Tuning a minibinder against a Flavobacteriaceae thioredoxin

A valine sits beside a proline between the paired cysteines of this Flavobacteriaceae thioredoxin, in the motif that thioredoxins typically use for disulfide exchange. A helical minibinder of 94 residues was modelled against the surface around it. All structures and outcomes described here came from computation, and none was measured in an experiment.

Target sequence: MYQKLLILIIFFSSTCLGFSQEKSTDELTELVEWVYNVDEGIKLGEKADKDVIIYFGMKKCVPCRFIKKYAFVTEEFKEYSKKFVMVKIYDDLDKENTENQEYVKKYREIYGIESVPTMVLLKRNGEQDSFFTYVRKPDDLINQIEEYYN

Starting binder sequence: MLYLLSSEEFQRELRRVRRRLRDRRLRRLVRRLARRARRRVRRAGGVDDMSDAEFDAILDEMDDELAPYGLSDMQRYILMQMIFDMVFEGVDFD

Backbone model:
Amino acid sequence: MYQKLLILIIFFSSTCLGFSQEKSTDELTELVEWVYNVDEGIKLGEKADKDVIIYFGMKKCVPCRFIKKYAFVTEEFKEYSKKFVMVKIYDDLDKENTENQEYVKKYREIYGIESVPTMVLLKRNGEQDSFFTYVRKPDDLINQIEEYYN
Amino acid sequence: MLYLLSSEEFQRELRRVRRRLRDRRLRRLVRRLARRARRRVRRAGGVDDMSDAEFDAILDEMDDELAPYGLSDMQRYILMQMIFDMVFEGVDFD
């Protein structure tokens, strides 16, 4: 089996599948390469000499939906985000997912997170910044991050 | 230098939203939006069973209906989040 054949099969399969059930197959897919562990993200940043951005989000969070729609699903933000190690801490509101619930609680306490969505910027020089974010346009999040570099 | 989140900006915008809610026309719209959202959450089987697509659709409808009221983007997000918080917690807007 060759990867070329698998790619072609996947492409044709998406045109033949009956994804007409209640959930649409056209739900937006994030293009950012997320790391889901803060300690791993920090180690990767050290190894690659990249700053780290930790995104704190939550299910059913209104501005979080707009950040996804206007940034995380775009090629523009994907390309921009390669300058960083992107870490995601996401509260799925699933109390039975106790490992994730404890992980979210831990890092909200460490970084003093009182609202979402919030970005925490960990710079290579040891500086740390954070900001509450909201976006309406594709470049809004990029511009907000860039304010910490001028 | 450590930059903490400024709760002052958020609280200022929250107070501005609360002042705008003195407008009876806006309050009536907000109550209507909350009732509509509550029905859709109930039809979905509760908040945990509501899909992201359904949530986004409700948000788009609210955003369109709120547009004539001259709220800033931040104020509009705060107001929509207040509506959903009340719906998800099962309380009435007052």
């Amino acid at each position: 089996m060759y990867q070329k054949l698998l790619i072609l099969i996947i492409f044709f399969s998406s045109t033949c599948l009956g994804f007409s059930q209640e959930k649409s197959t056209d739900e937006l897919t994030e293009l950012v390469e997320w790391v889901y562990n803060v300690d791993e993200g920090i180690k990767l940043g050290e190894k690659a000499d990249k700053d780290v951005i930790i995104y704190f989000g939550m299910k059913k969070c209104v501005p979080c939906r707009f950040i996804k729609k206007y940034a995380f699903v775009t090629e523009e933000f994907k390309e921009y985000s390669k300058k960083f190690v992107m870490v995601k801490i996401y509260d799925d509101l699933d109390k039975e997912n106790t490992e994730n619930q404890e992980y979210v609680k831990k890092y909200r306490e460490i970084y003093g997170i009182e609202s979402v969505p919030t970005m925490v910027l960990l710079k290579r020089n040891g500086e740390q910044d954070s900001f509450f974010t909201y976006v309406r346009k594709p470049d809004d999040l990029i511009n907000q991050i860039e304010e910490y570099y001028n | 230098m450590l930059y903490l989140l400024s709760s002052e900006e958020f609280q200022r915008e929250l107070r501005r939203v609360r002042r705008r809610l003195r407008d009876r026309r806006l309050r009536r719209l907000v109550r209507r939006l909350a009732r509509r959202a509550r029905r859709r959450v109930r039809r979905a089987g509760g908040v945990d069973d509501m899909s992201d697509a359904e949530f986004d659709a409700i948000l788009d409808e609210m955003d369109d209906e709120l547009a004539p009221y001259g709220l800033s983007d931040m104020q509009r997000y705060i107001l929509m989040q207040m509506i959903f918080d009340m719906v998800f917690e099962g309380v009435d807007f007052d």

In the starting model, the binder's third and fourth helices covered that valine, the target's Val62, and nearby Pro63 and Phe66. Binder aspartates paired with the target's Lys60, Arg65, Lys69 and Arg136. Each trial mutated the best binder so far, called the baseline, and was compared with it.

Trial 1 changed Tyr3 to His, Met74 to Leu and Tyr77 to Phe, and was computed to be favorable. In the fourth helix, Phe77 gave up the tyrosine's hydrogen bond to the target's Val135 backbone but stayed against Pro63, Phe66, Tyr134 and Arg136, suggesting that the ring could suffice there. Leu74 kept the target's Tyr134 and left Phe132, while His3, previously free, grazed Phe131 and Phe132. The pose shifted, and no single mutation could be credited. All three entered the baseline.

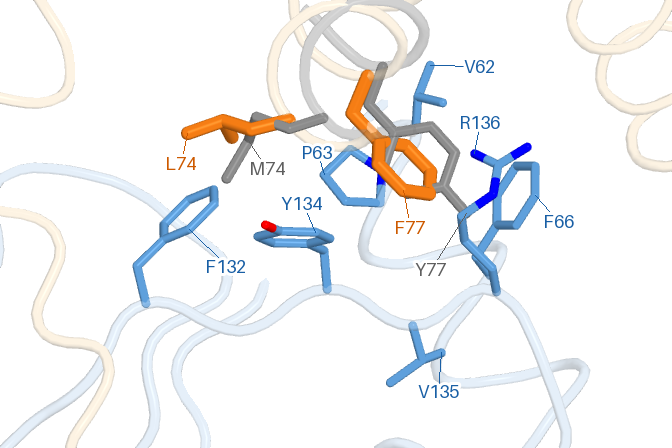
Tyr77 to Phe and Met74 to Leu near Phe66, Phe132 and Tyr134, with old side chains gray, new ones orange and target residues blue. In every panel, a dashed line is a polar contact in that particular model; the discussion ignores those that don't recur across predictions.

Trial 2 combined Ala53 to Gly, Leu59 to Ile and Asp63 to Thr in the third helix. The set was computed to be unfavorable. Ile59 kept the leucine's partners, and Gly53 lost only a faint touch on the target's Asp26. Neutral Thr63, however, could not replace the aspartate's salt bridge to the target's Arg136. That loss was a plausible cause, though glycine also tends to loosen helices.

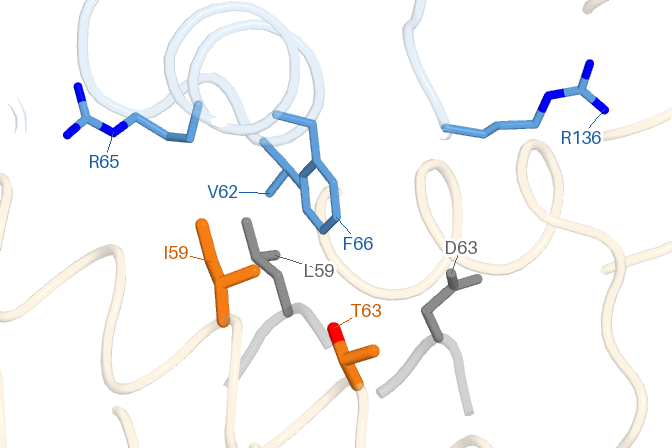
Leu59 to Ile and Asp63 to Thr beside the target's Val62, Arg65, Phe66 and Arg136.

In trial 3, Gln81 to Tyr was computed to be strongly unfavorable. From the fourth helix, the glutamine had rested on the target's Val62 and hydrogen bonded to the backbone of Lys60 and Val62. The variant had no reliable pose. A bulky, rigid ring probably could not reproduce the fit of the slender amide.

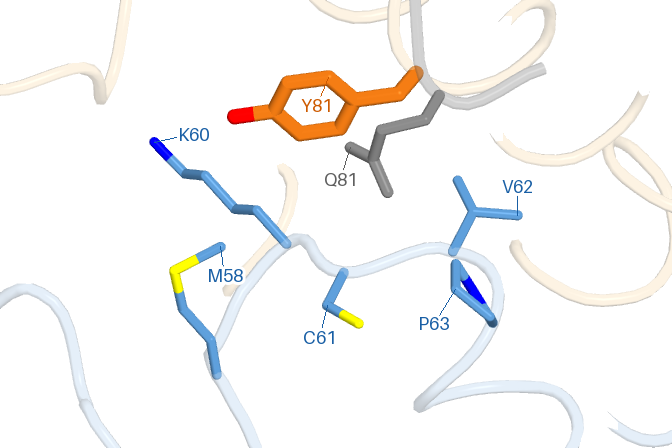
Gln81 to Tyr near the target's Lys60 and Val62, with the variant laid onto the earlier pose.

Trial 4, Glu54 to Trp, was computed to be neutral. Neither side chain at this third-helix position held on to the target. Binder residues 51 to 53 gained contacts with the target's Asp26, to no evident benefit, and the baseline stayed as it was.

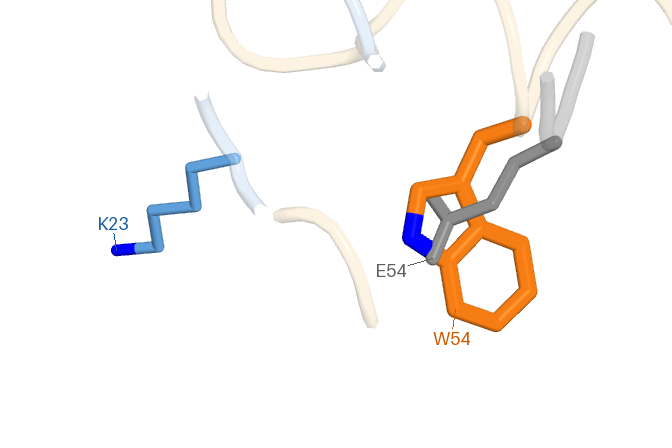
Glu54 to Trp, shown with the target's Lys23.

Asp60 to Asn, Gln81 to Leu and Phe88 to Tyr made up trial 5, which was computed to be strongly unfavorable. Asn60 lost the salt bridge to the target's Lys69. Leu81 lay against Val62 and Pro63 but had no amide to bond with the target backbone, while Tyr88 still leaned on Lys60. The pose moved, and the binder's Asp56 parted from Arg65. Nonpolar contact apparently did not repay the lost polar pairings.

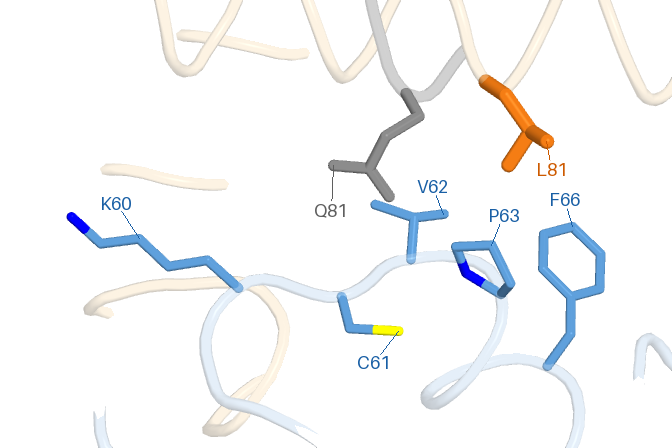
Gln81 to Leu beside the target's Lys60, Val62 and Pro63.

Trial 6 introduced Asp52 to Glu, Asp60 to Glu and Phe84 to Tyr, together computed to be favorable. Glu52 kept salt bridges to the target's Arg65 and Lys68, bonded to the Leu28 backbone and no longer sat near the like charge of Glu27. Glu60 retained Lys69, added packing on Phe66, Lys69 and Tyr70, and hydrogen bonded to Tyr70. Tyr84 extended its contact from the target's Val62 to Lys60, which also paired with the binder's Glu89. Longer acids may have suited this basic surface by reaching farther with the same charge, but their share was not isolated. All three were carried forward.

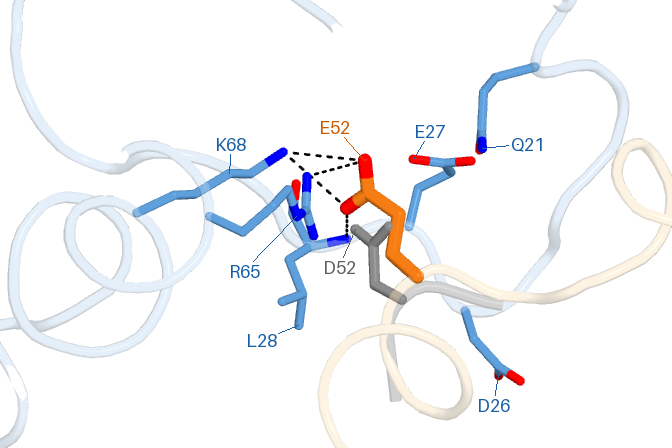
Asp52 to Glu near the target's Glu27, Leu28, Arg65 and Lys68, with the old binder laid onto the new pose.

For trial 7, the combination of Leu2 to Tyr, Arg76 to Gly and Phe77 to Tyr was computed to be strongly unfavorable. Tyr77 regained its bond to the target's Val135 backbone, and Gly76 removed a positive charge near Arg136, both seemingly helpful. Yet Tyr2 lost the leucine's contact with the target's Gln144, and the binder's Glu60 and Glu89 lost their bonds to Tyr70 and Lys60. Glycine may also have weakened the fourth helix.

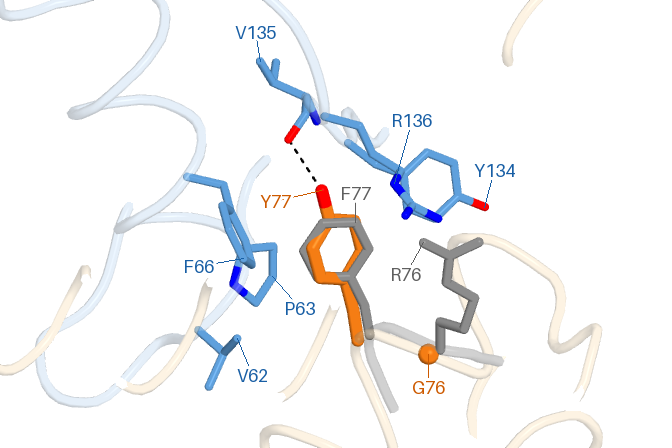
Phe77 to Tyr and Arg76 to Gly near the target's Phe66, Val135 and Arg136.

Trial 8 brought Asp73 to Glu, Gln81 to Asn and Phe88 to Tyr. It was computed to be strongly unfavorable, and no dependable pose emerged. Asp73 had paired with the target's Arg136, whereas Phe88 had lacked a regular partner in this baseline. Asparagine kept the amide at position 81 but may have been too short to reach the target backbone, although the accompanying mutations left this uncertain.

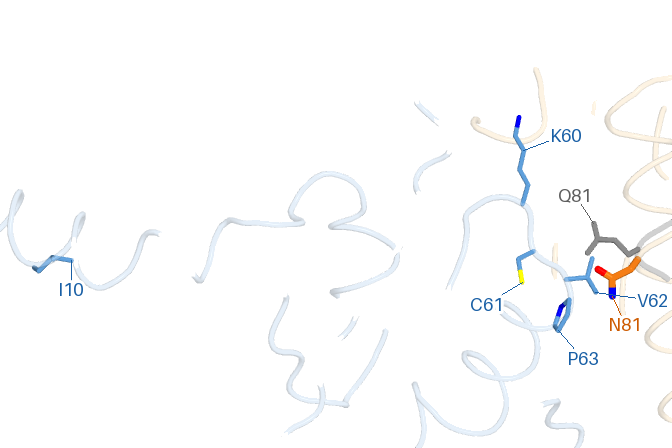
Gln81 to Asn near the target's Lys60, Cys61 and Val62.

Trial 9 changed the binder's Leu66 to Ile and was computed to be strongly unfavorable. Neither residue made lasting contact with the target, yet the pose shifted and the binder's Leu2 let go of Phe131, Gln144 and Tyr148. Branching close to the backbone might have disturbed the third helix or the binder's core, an effect the interface contacts could not establish.

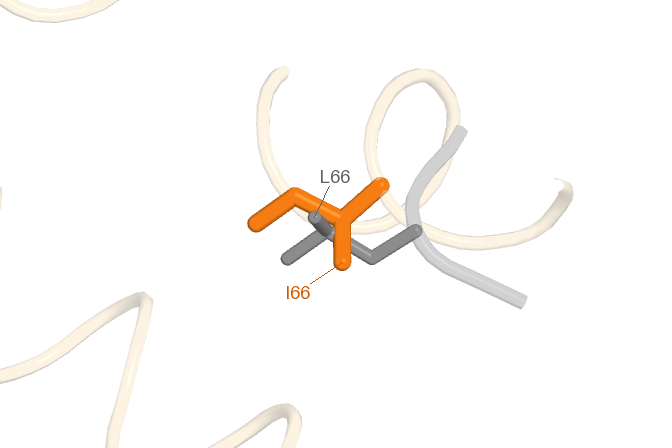
Leu66 to Ile, with no target residue close enough to be drawn.

In trial 10, Leu5 to Gln, Leu59 to Met and Leu74 to Met were jointly computed to be strongly unfavorable. Leu5, in the binder's N-terminal loop, had lain on the target's Ser115 and Phe132. Gln5 bonded to the Val116 backbone but left Phe132, whose ring probably preferred a nonpolar neighbor. Met59 lost the target's Arg65 and Met74 lost Tyr134, and the binder's Leu2 came away as the pose moved.

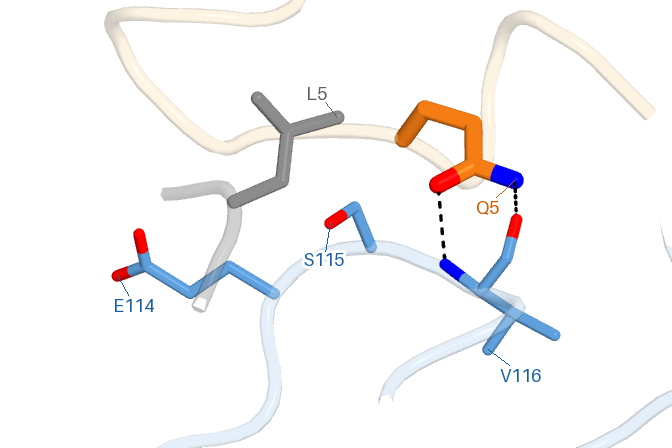
Leu5 to Gln near the target's Ser115 and Val116, with the old binder laid onto the new pose.

Trial 11 tested Leu2 to Phe, Leu74 to Ile and Arg76 to His, a set computed to be unfavorable. His76 replaced a like-charge encounter with a hydrogen bond to the target's Arg136, and Ile74 kept Phe132 and Tyr134. Phe2, however, only brushed Phe131 and lost the links to Gln144 and Tyr148. A ring may have fitted there less well than leucine.

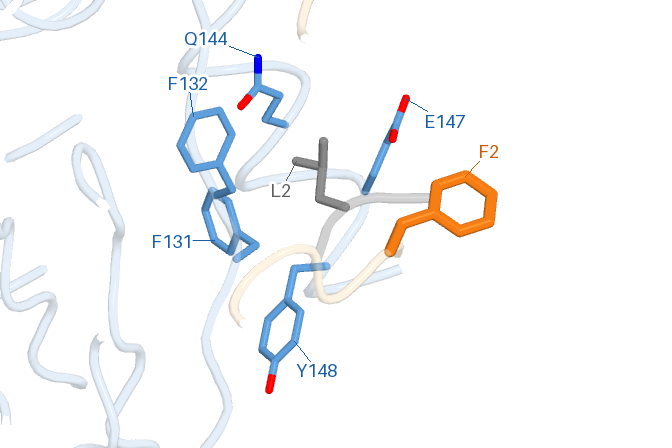
Leu2 to Phe near the target's Phe131, Gln144 and Tyr148.

Ser51 to Gly, Arg76 to Leu and Phe77 to Tyr were computed to be strongly unfavorable in trial 12. Gly51 and Leu76 only skimmed the target's Lys60 and Arg136, respectively. Tyr77 bonded to the Val135 backbone but no longer lay against Arg136, and in the altered pose the binder's Leu2 lost Gln144 and Tyr148. Again, removing the charge at position 76 and restoring the hydroxyl did not ensure a gain.

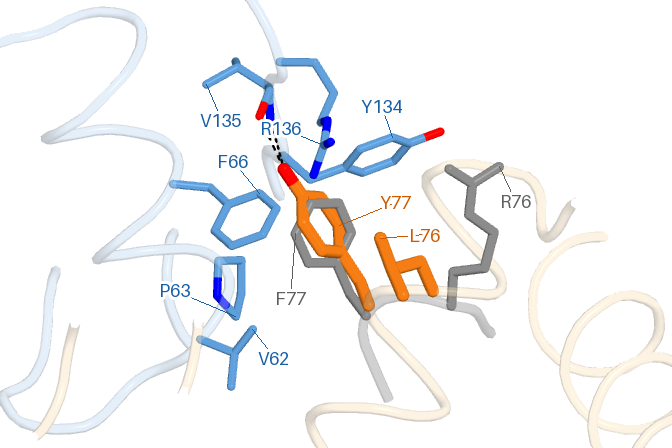
Phe77 to Tyr and Arg76 to Leu near the target's Tyr134, Val135 and Arg136.

Trial 13 joined Leu2 to Phe, Leu5 to Glu and Phe77 to Tyr, and was computed to be strongly unfavorable. Both new loop residues lost their hold on the target, and the binder's His3 lost its backbone pairing with Phe132. In the shifted pose, Tyr77 touched only the target's Pro63 and Phe132. Replacing both leucines plausibly released the N-terminal segment.

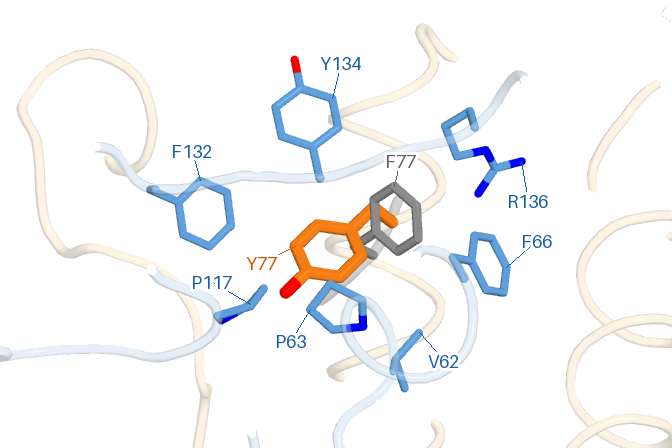
Phe77 to Tyr among the target's Pro63, Phe66, Phe132 and Tyr134.

In trial 14, Leu5 to Glu, Tyr84 to Glu and Asp85 to Ile were computed to be strongly unfavorable. The model could not place this variant with confidence. Asp85 had no regular partner, but Leu5 had covered the target's Phe132 and Tyr84 had covered Val62. Putting charges against these nonpolar side chains was a likely cost.

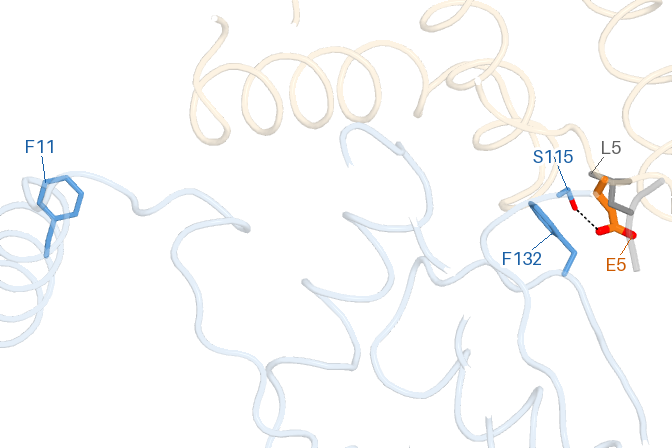
Leu5 to Glu near the target's Ser115 and Phe132.

Trial 15 changed Met50 to Gln, with an effect computed to be neutral. This loop position stayed clear of the target in both forms. The pose moved and some third-helix contacts changed, including loss of the salt bridge from the binder's Glu52 to Lys68, which therefore seemed dispensable. The mutation was not kept.

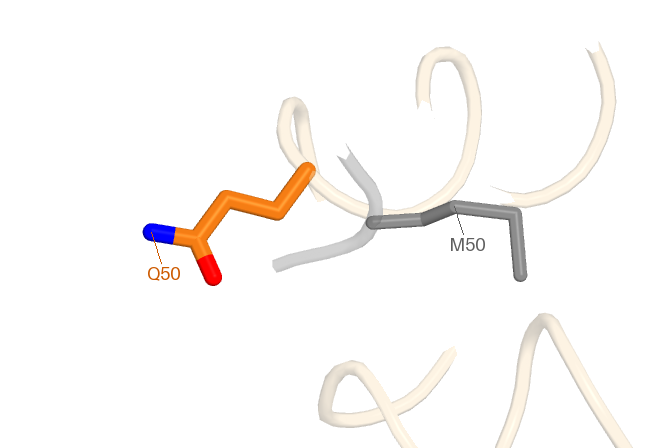
Met50 to Gln, with no target residue near enough to appear.

Trial 16 comprised Leu4 to Ser, Ala53 to Asn and Phe77 to Gln. It was computed to be strongly unfavorable. Ser4 and Asn53 settled against the target's Phe131 and Asp26, respectively. Gln77 bonded to the Val135 backbone and kept Phe66 but lost Pro63, Tyr134 and Arg136, suggesting that a hydrogen bond was a poor substitute for a ring. The pose also shifted, detaching the binder's Leu2.

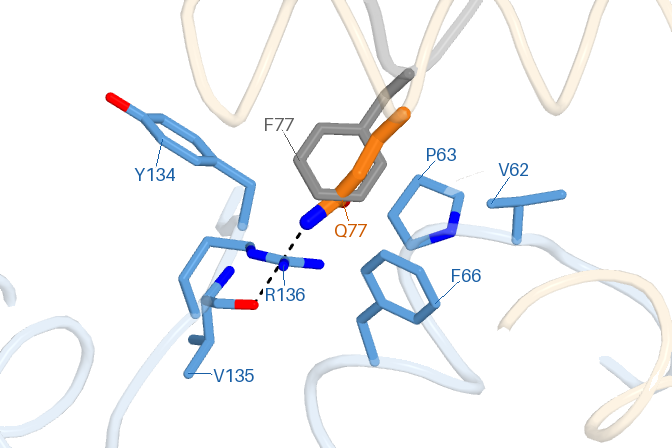
Phe77 to Gln among the target's Pro63, Phe66, Tyr134 and Val135.

In trial 17, Phe55 to Ile was computed to be favorable. Both side chains rested on the target's Arg65. The binder's Glu52 gained a backbone hydrogen bond to that arginine while losing Lys68, and Ser7 settled against the target's Glu114. The smaller residue may have let the third helix seat better, though the contacts gave no clear explanation. Ile55 joined the baseline.

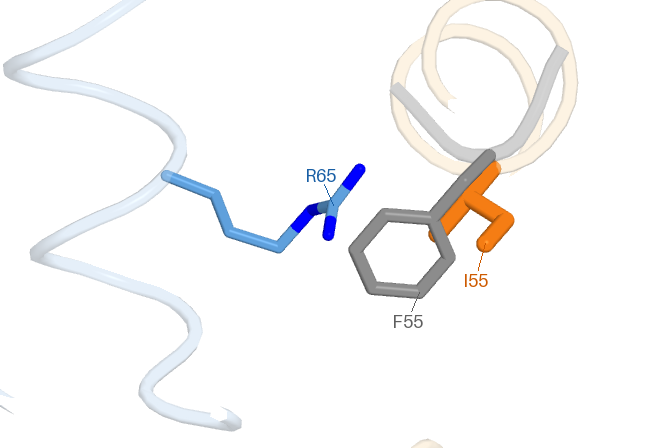
Phe55 to Ile beside the target's Arg65.

Trial 18, Arg76 to Pro, was computed to be unfavorable. Proline removed the like charge beside the target's Arg136 and hardly touched it, while the binder's Met1 lost Glu147 and Tyr148, and Leu2 lost Phe131. Lacking a backbone hydrogen to donate, proline may have distorted the fourth helix.

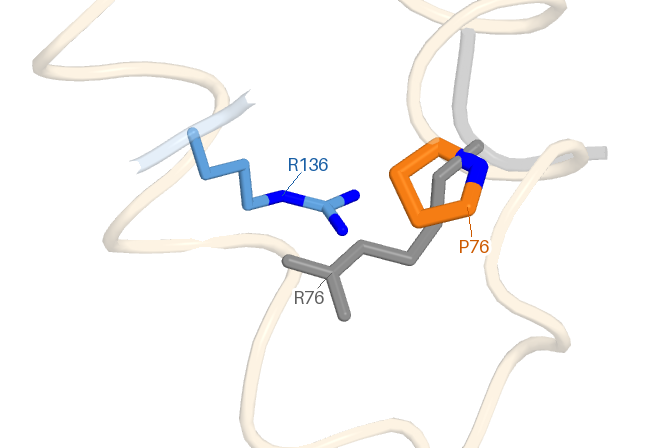
Arg76 to Pro beside the target's Arg136.

The best design overall was that of trial 17, carrying His3, Glu52, Ile55, Glu60, Leu74, Phe77 and Tyr84. Together these mutations were computed to be strongly favorable relative to the start, and the interface was predicted with confidence.

Final binder sequence: MLHLLSSEEFQRELRRVRRRLRDRRLRRLVRRLARRARRRVRRAGGVDDMSEAEIDAILEEMDDELAPYGLSDLQRFILMQMIYDMVFEGVDFD

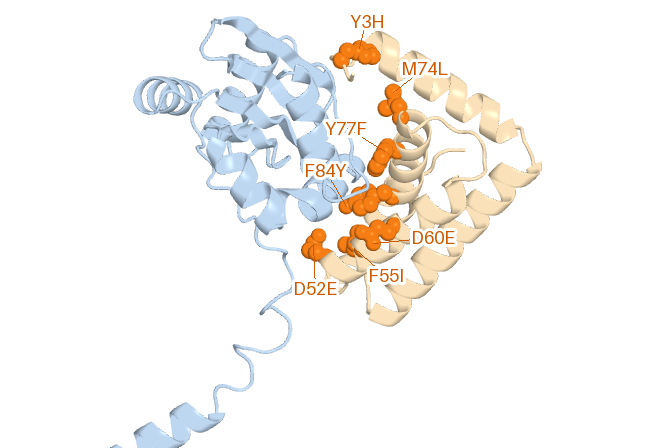
The final complex, with the target pale blue, the binder pale orange and side chains that differ from the start as orange spheres.

Against this target, the predictions favored a nonpolar center bordered by acids. The binder's Phe77 supplied a ring for the target's Val62, Pro63, Phe66 and Tyr134, supported by Leu59, Met80 and Tyr84. At binder position 81 they favored glutamine, whose amide reached the backbone of Lys60 and Val62. Around this center, the binder's Glu52 and Asp56 met Arg65, Glu60 met Lys69, Asp63 and Asp73 met Arg136, and Glu89 met Lys60. Compact isoleucine was preferred to phenylalanine at position 55. In the binder's N-terminal loop, leucines at positions 2 and 5 lay on the target's Phe131 and Phe132, with His3 pairing backbones between them.

The predictions argued against replacing the binder's Gln81 or introducing isoleucine at position 66, even though that position was off the interface. They also disfavored variants with neutralized interface acids, rings at position 2 or polar residues at position 5, though these changes were only tested in combinations. Arg76 looked mismatched beside the target's Arg136, yet no variant replacing it improved on its baseline. The modelled binder fared best when mutations refined the fit while preserving its helices and charge pairs.